Interviewer: The target is a STAS domain-containing protein from Nocardiaceae, with this sequence: MSVESQGNKVRTTPGAVAEKSVSVAATGAIFTAHDGPDGSLVVAVHGDIDMRSAPMFSDFVCSRVSSKRHVTLNLADVDFFGIAGLTVFDAVRDYTAGIGATWSVVAGRSVSRLLQVADLESVIPTARPSNDQ

The starting minibinder is: MKVLSIRILDKNGREVYLYKEGDPRPVSVKPMGPDDFDVDRDTSNIKESGIYRLILTLEVNGLLVIHNYKIRIPN

In silico complex, binder last:
Amino acid sequence: MSVESQGNKVRTTPGAVAEKSVSVAATGAIFTAHDGPDGSLVVAVHGDIDMRSAPMFSDFVCSRVSSKRHVTLNLADVDFFGIAGLTVFDAVRDYTAGIGATWSVVAGRSVSRLLQVADLESVIPTARPSNDQ
Amino acid sequence: MKVLSIRILDKNGREVYLYKEGDPRPVSVKPMGPDDFDVDRDTSNIKESGIYRLILTLEVNGLLVIHNYKIRIPN
Repeated sequence: MSVESQGNKVRTTPGAVAEKSVSVAATGAIFTAHDGPDGSLVVAVHGDIDMRSAPMFSDFVCSRVSSKRHVTLNLADVDFFGIAGLTVFDAVRDYTAGIGATWSVVAGRSVSRLLQVADLESVIPTARPSNDQ
Repeated sequence: MKVLSIRILDKNGREVYLYKEGDPRPVSVKPMGPDDFDVDRDTSNIKESGIYRLILTLEVNGLLVIHNYKIRIPN
């Protein structure tokens, strides 16, 4: 046994790392994922969700959601959210339902306007930013 | 998968370790799950035990991927 070999290694496997996050630079957007304080998965987008980035974001989210967990899509900082972004909601709804997970969306202005225009506000599980009002 | 850099920051955000592509020092980064890696590198220059931040920058399928972990470095 070598004391030096024990001091040089880091394992990032689940259970040994208290906090982790990941960022992916996609076309016109950056996706991030991290653990929320309540044990949920928080996934965020900065930039644009359009025909190119929407399927990439769906894959990013669904590859990281585990059963019996809640995922929050933080879209508050999305600059542009085109109609192609609605496919993200369909994909996440279907995937989470299939594995017994739950989901919600922090919509922001861009997404809220689309949901309003498309009459989807009552269908998409939106969460308000945390504050007292 | 291509390893572009490995950084370790102390609790104050100061970089205490840096490996970049082209560095001759031996490192190993092995996937253990979608966001989990076994990172093997020499951190003997880090003398204080405690909580550090590991930033692993990769290129995966042409995309830039940055992992950020809170890690413990034992003495």

Designer: All the structures and binding effects we discuss are computed predictions, not measurements.

Interviewer: With that binder as the baseline, what does T43->Y + L64->M + K70->R do?

Designer: The predicted effect is strongly negative. In the baseline, binder T43 hydrogen-bonds to the backbone of target G7, while binder L64 and K70 pair backbone to backbone with target A25 and E19. The variant cannot be placed reliably on the target, so which substitution does the harm is unclear.

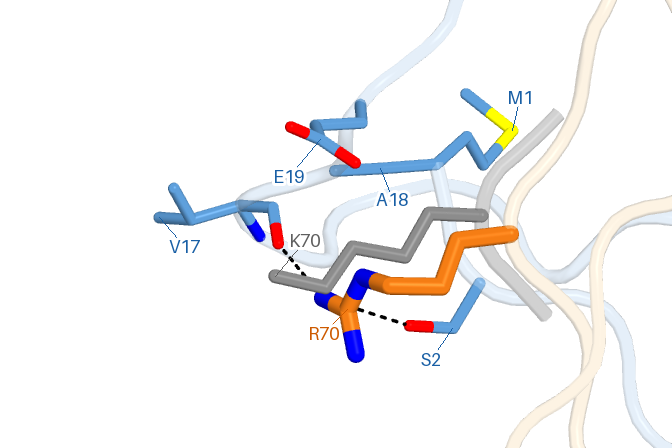
Binder K70->R near target V17, A18 and E19, with the old side chain gray, the new one orange and target residues blue. In every panel, a dashed line is a polar contact in that particular model; the text counts only contacts that most of the models share.

Interviewer: What about L63->I?

Designer: It is predicted to weaken binding. Binder L63 rests against target V24 and M56, and with isoleucine no dependable complex emerges. The two side chains are equal in size and both hydrophobic, which suggests that this patch is sensitive to where the side chain branches.

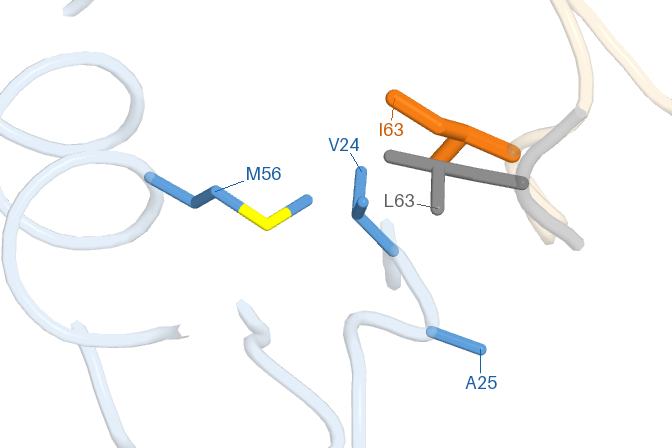
Binder L63->I beside target V24, A25 and M56.

Interviewer: And M32->Q + K70->Y?

Designer: The calculation strongly disfavors it. Binder M32 has no consistent partner, whereas binder K70 lies against target E19. Removing a positive charge beside that glutamate is a plausible cost, but the variant's contacts are uncertain and the two effects cannot be separated.

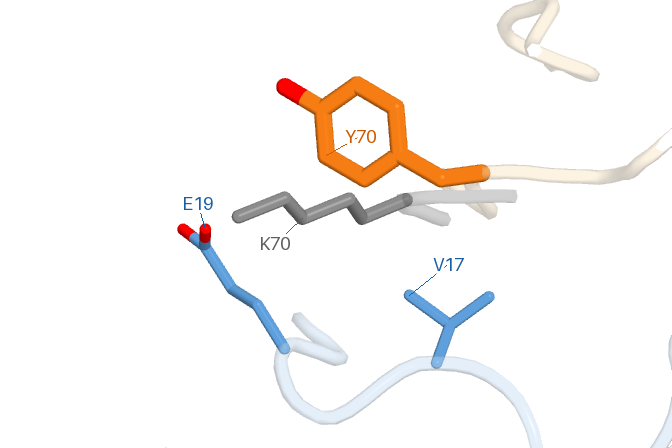
Binder K70->Y with target V17 and E19.

Interviewer: How does M32->L + N68->D + Y69->S fare?

Designer: Its predicted effect is negative. Binder N68 pairs with the backbone of target S21, and binder Y69 leans on target T12 and K20. Serine would cover much less of that surface than tyrosine, though without a trustworthy model of the variant this is only a possible cause.

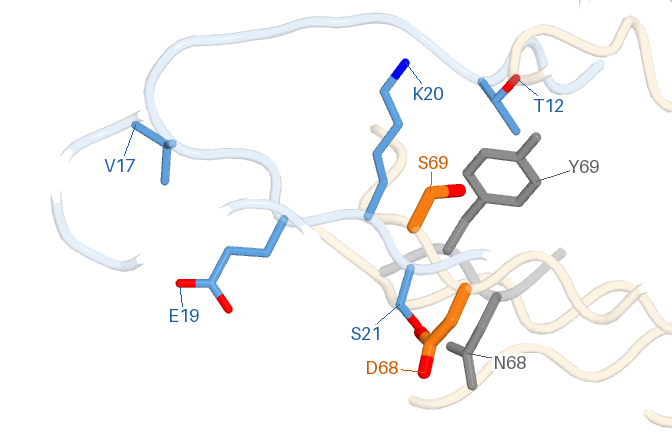
Binder Y69->S + N68->D near target T12, K20 and S21.

Interviewer: What happens with M32->Q + D35->Y + K70->Q?

Designer: Binding is predicted to weaken. Binder D35 touches target V22 and forms a salt bridge with target R64, which tyrosine cannot do. Glutamine also takes away the positive charge beside target E19. Either loss could matter, but the new arrangement is unresolved.

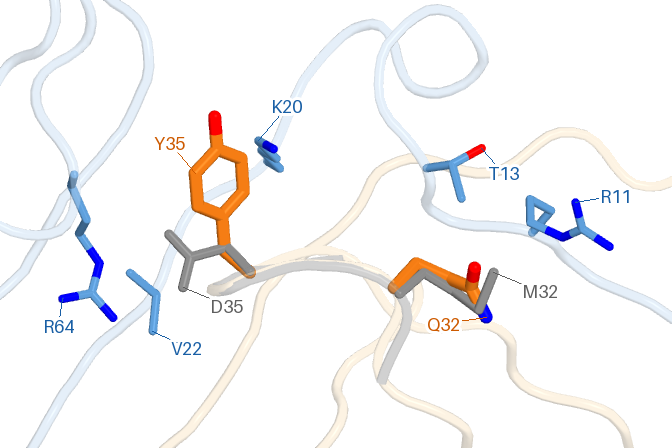
Binder D35->Y + M32->Q, laid onto the baseline's pose, with target R11, K20, V22 and R64.

Interviewer: What about T43->S + L63->T + H67->L?

Designer: That design is heavily disfavored by the calculation. Binder L63 and H67 together cover target V22, V24 and M56. A small, polar threonine probably suits this hydrophobic surface less than leucine does, although the variant has no clear placement and the other substitutions may contribute.

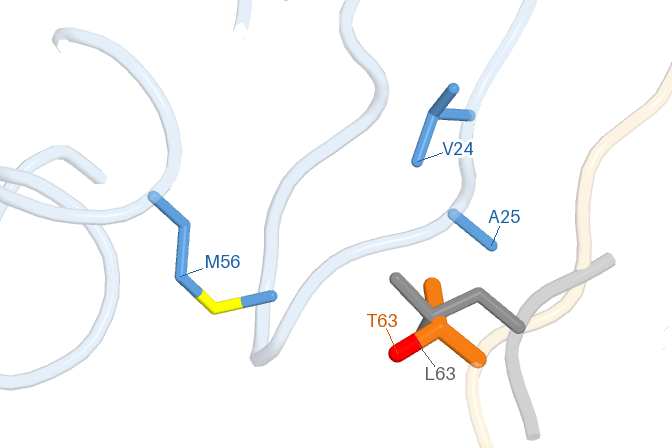
Binder L63->T next to target V24, A25 and M56.

Interviewer: And D36->Q + K70->D + I71->F?

Designer: The predicted effect is large and negative. Glutamine cannot keep the salt bridge from binder D36 to target K20, and aspartate would put a like charge beside target E19. Phenylalanine adds bulk where binder I71 meets target V10. All are possible costs, but the modelled complex is too uncertain to choose among them.

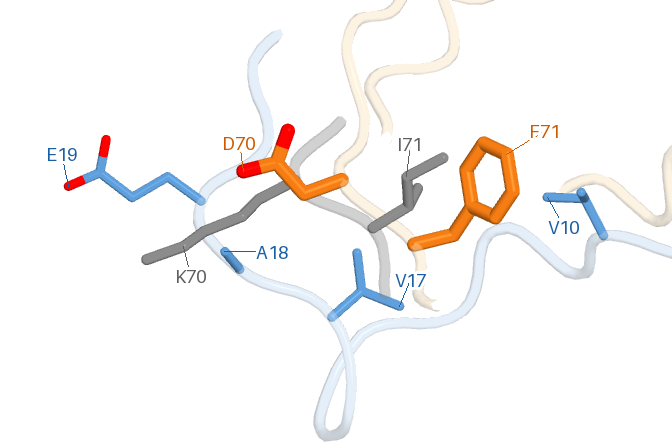
Binder K70->D + I71->F with target V10, A18 and E19.

Interviewer: What does L63->F + H67->S give?

Designer: It is predicted to weaken binding greatly, and it yields no reliable bound structure. Phenylalanine may fit poorly against target V24 and M56, while serine may be too short to replace histidine against target V22. The starting design remains the baseline.

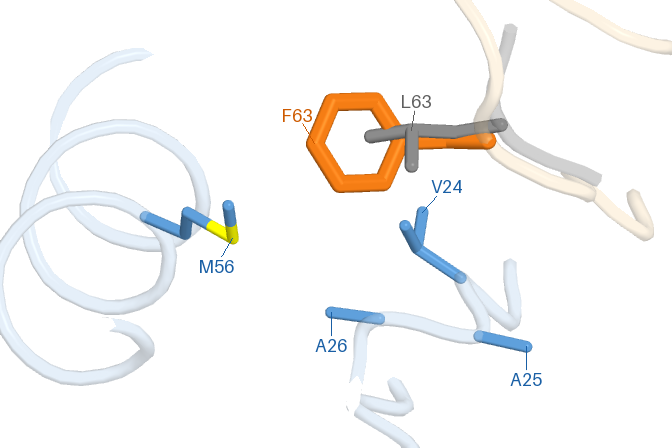
Binder L63->F near target V24, A25 and M56.

Interviewer: How about R41->N + N68->D?

Designer: The calculation favors it, and it becomes the baseline. Binder R41 hydrogen-bonds to the backbone of target N8 and lies against target V10, while asparagine only grazes them. Binder L54 now reaches target V10, perhaps because the shorter side chain leaves room. Binder D68 keeps the backbone bond to target S21. With bonds lost at position 41, the contacts do not fully explain the gain, and neither substitution can take sole credit.

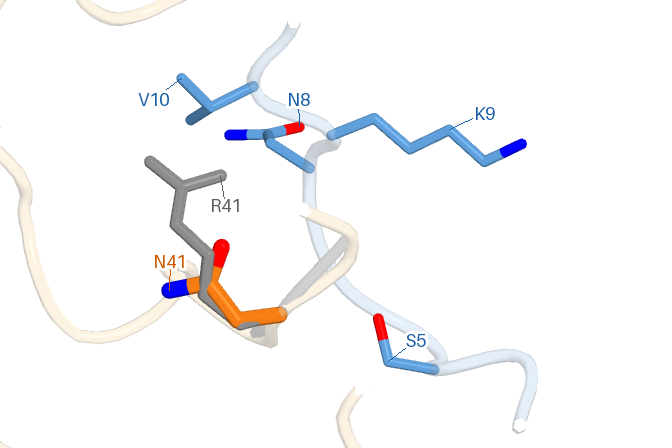
Binder R41->N beside target N8, K9 and V10.

Interviewer: From there, what does D38->I + L64->V + Y69->R do?

Designer: The predicted effect is strongly negative. Binder D38 lies against target R11, binder L64 against target A25, and binder Y69 against target T12, V17 and K20. The design removes a negative charge beside an arginine and adds a positive one beside a lysine. Poorer charge matching is a reasonable guess, as its own contacts cannot be established.

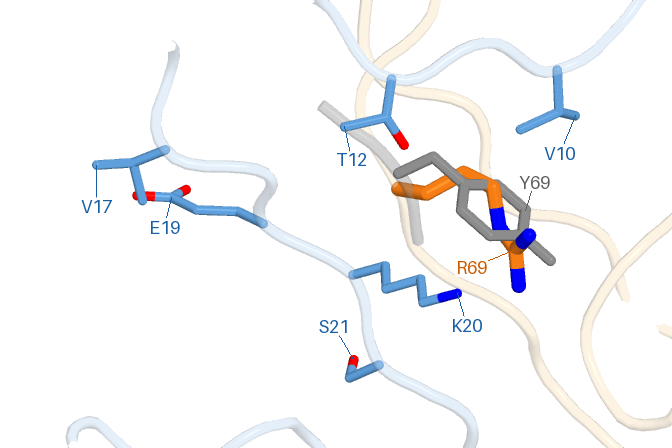
Binder Y69->R among target T12, V17 and K20.

Interviewer: And M32->R + P34->I + V39->R?

Designer: It is sharply disfavored by the calculation. Binder M32 and P34 only brush target R11 and K20, respectively, while binder V39 pairs with the backbone of target V10. The new arginines would approach a target strand that already carries K9 and R11, so repulsion or crowding is possible. No dependable structure supports either idea.

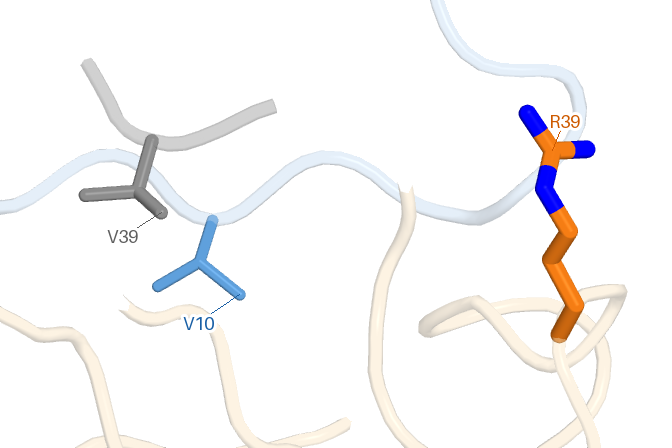
Binder V39->R, laid onto the baseline's pose, with target V10.

Interviewer: What about Y69->Q?

Designer: It is predicted to weaken binding. Glutamine still meets target T12 and K20, and both it and binder D36 gain hydrogen bonds to the backbone of target T13. However, contact with target V17 disappears, as does the salt bridge from binder D36 to target K20. Binder L54 and L64 also lose their packing against target V10 and A25. The added hydrogen bonds apparently cannot replace what the aromatic ring supports.

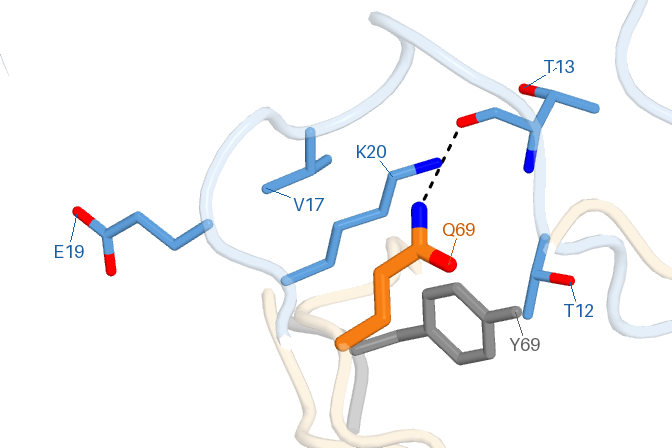
Binder Y69->Q with target T12, T13, V17 and K20.

Interviewer: How does P34->I fare?

Designer: It is predicted to strengthen binding greatly and joins the baseline. Where proline skims target K20, isoleucine settles against target R64, in a helix. Its hydrophobic side chain may cover the arginine's carbon stem, and removing proline may let the binder loop adjust. Binder D36 and L64 give up packing against target P14 and A25, seemingly a smaller cost. This also points to the arginine pair, one or both, as the problem in the earlier design containing P34->I.

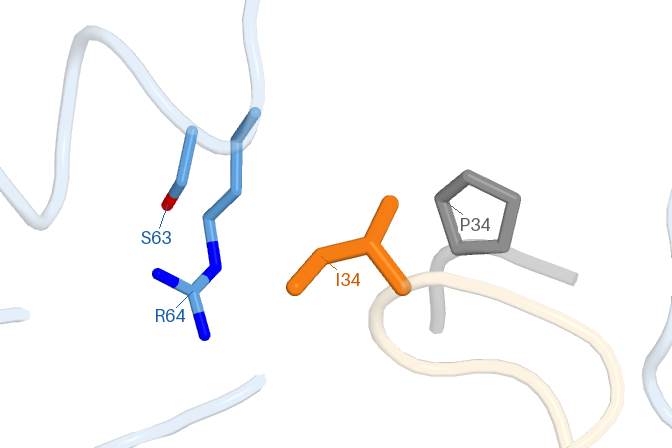
Binder P34->I beside target S63 and R64.

Interviewer: What does N75->T do?

Designer: The predicted effect is about neutral, so the baseline keeps asparagine. This terminal binder residue touches target V10, whereas threonine finds no lasting partner. That contact therefore seems to contribute little.

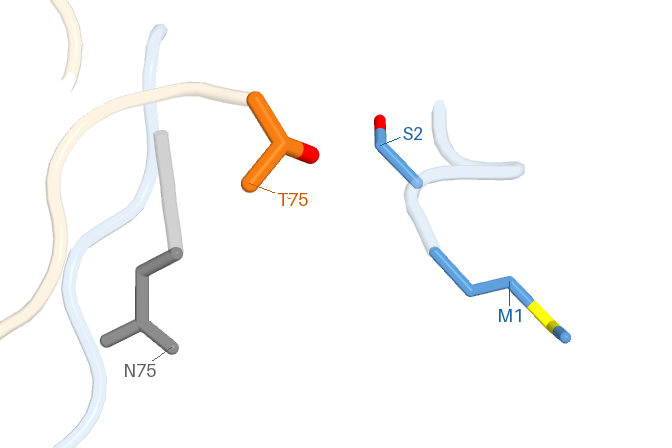
Binder N75->T, with the old binder laid onto the new pose, near target M1 and S2.

Interviewer: And F37->Y + N41->L + L64->I?

Designer: The predicted effect is positive, and all three enter the baseline. Binder Y37 retains the hydrogen bonds to target T12, and binder I64 retains the backbone bond to target A25. Binder L41, like the asparagine before it, makes only glancing contact with target N8. Such similar contacts do not explain the gain or show which substitution supplies it.

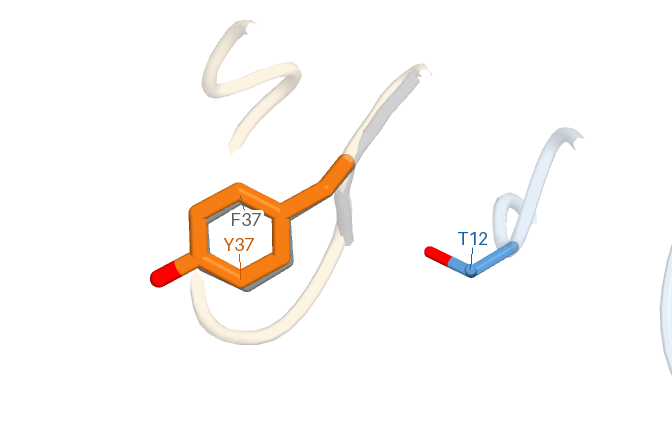
Binder F37->Y next to target T12.

Interviewer: What happens with V65->M + I66->V + D68->T?

Designer: The calculation strongly disfavors it. The local contacts survive, with binder M65 against target V24 and binder V66 and T68 paired with target S23 and S21. Farther along the strand, though, binder Y69 loses target V17, and binder K70 loses its packing and backbone bond with target A18. The substitutions may shift the strand enough to loosen that end.

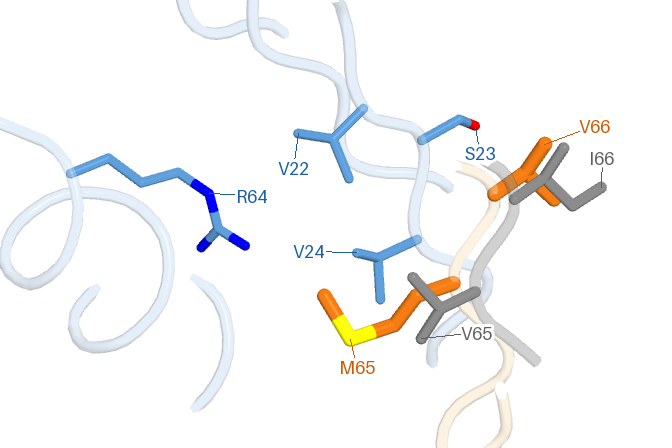
Binder V65->M + I66->V with target V22, S23, V24 and R64.

Interviewer: How about V39->A + T43->V + Y69->E?

Designer: Binding is predicted to weaken greatly. Binder V43 still meets target N8, but binder A39 loses the backbone bond to target V10. Binder E69 touches target T12 and K20 without reaching V17. The salt bridge from binder D36 to target K20 also goes, along with binder K70's contacts with target A18. Glutamate might compete with binder D36 for the lysine, but neutral glutamine loses that bridge too, so the missing ring is a simpler explanation.

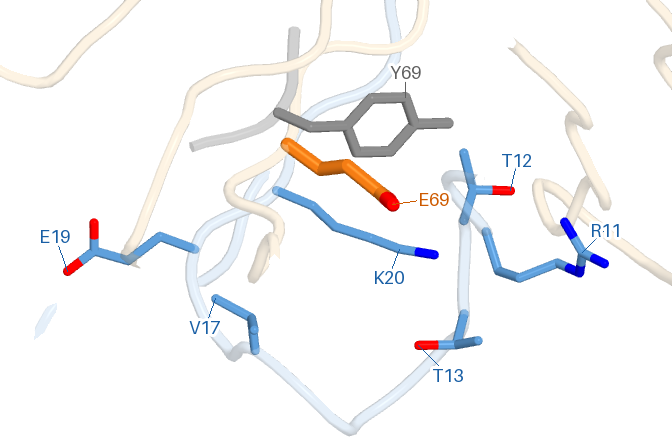
Binder Y69->E among target T12, V17, E19 and K20.

Interviewer: And L54->Y + D68->M?

Designer: The predicted effect is strongly negative, so the baseline stands. Tyrosine presses against target V10, which binder L54 only brushes in this baseline, and binder M68 keeps the backbone bond to target S21. Elsewhere, the binder loses I34's contact with target R64, D36's salt bridge to target K20 and K70's backbone bond to target A18. The larger ring may displace the binder, or the lost charge at position 68 may matter.

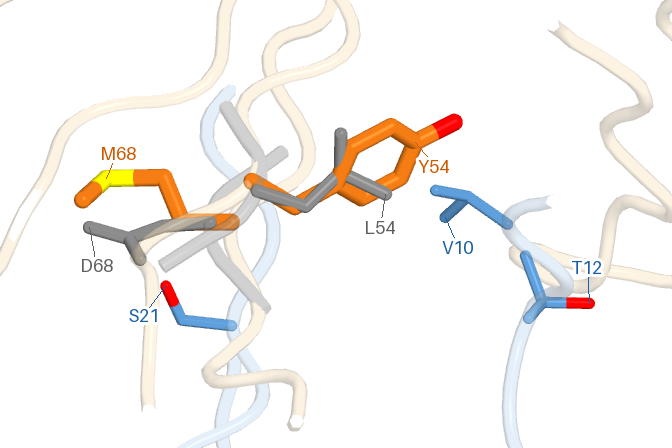
Binder D68->M + L54->Y near target V10, T12 and S21.

Interviewer: Which design comes out best overall?

Designer: The one carrying P34->I + F37->Y + R41->L + L64->I + N68->D, which is predicted to bind far more strongly than the start and has a confidently modelled interface. Its sequence is: MKVLSIRILDKNGREVYLYKEGDPRPVSVKPMGIDDYDVDLDTSNIKESGIYRLILTLEVNGLIVIHDYKIRIPN

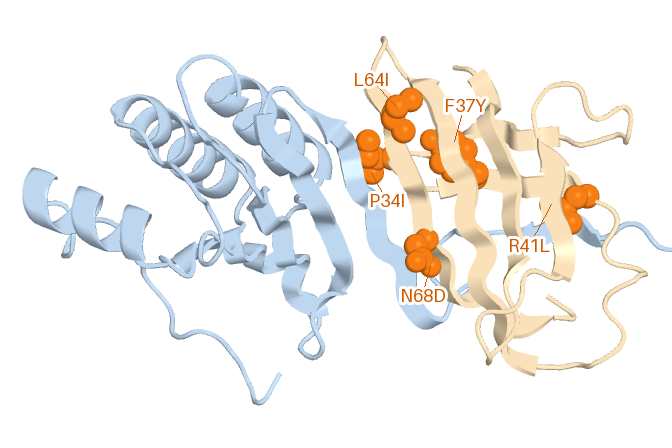
The whole final complex, with the target pale blue, the binder pale orange and side chains that differ from the start as orange spheres.

Interviewer: What does this target want from a binder?

Designer: The predictions favor two binder strands that pair with the target's backbone: positions 37 and 39 with target T12 and V10, and positions 64, 66, 68 and 70 along the target stretch from A25 back to A18.

Around that pairing, they favor leucine at binder 63 against target V24 and M56, tyrosine at binder 69 across target T12, V17 and K20, and isoleucine at binder 34 against target R64. Single substitutions support those three choices. The best design also keeps binder V65, H67 and I71 against the target's valines, and matches binder D35, D36 and K70 to the opposite charges of target R64, K20 and E19, though the evidence there comes only from combined substitutions.

The calculation argues against reshaping binder L63 or trading the ring of binder Y69 for a polar chain. More tentatively, it disfavors removing those matched charges or adding positive ones near the target's lysines and arginines. It also gives little reward for a new local contact when strand pairing or salt bridges are lost elsewhere.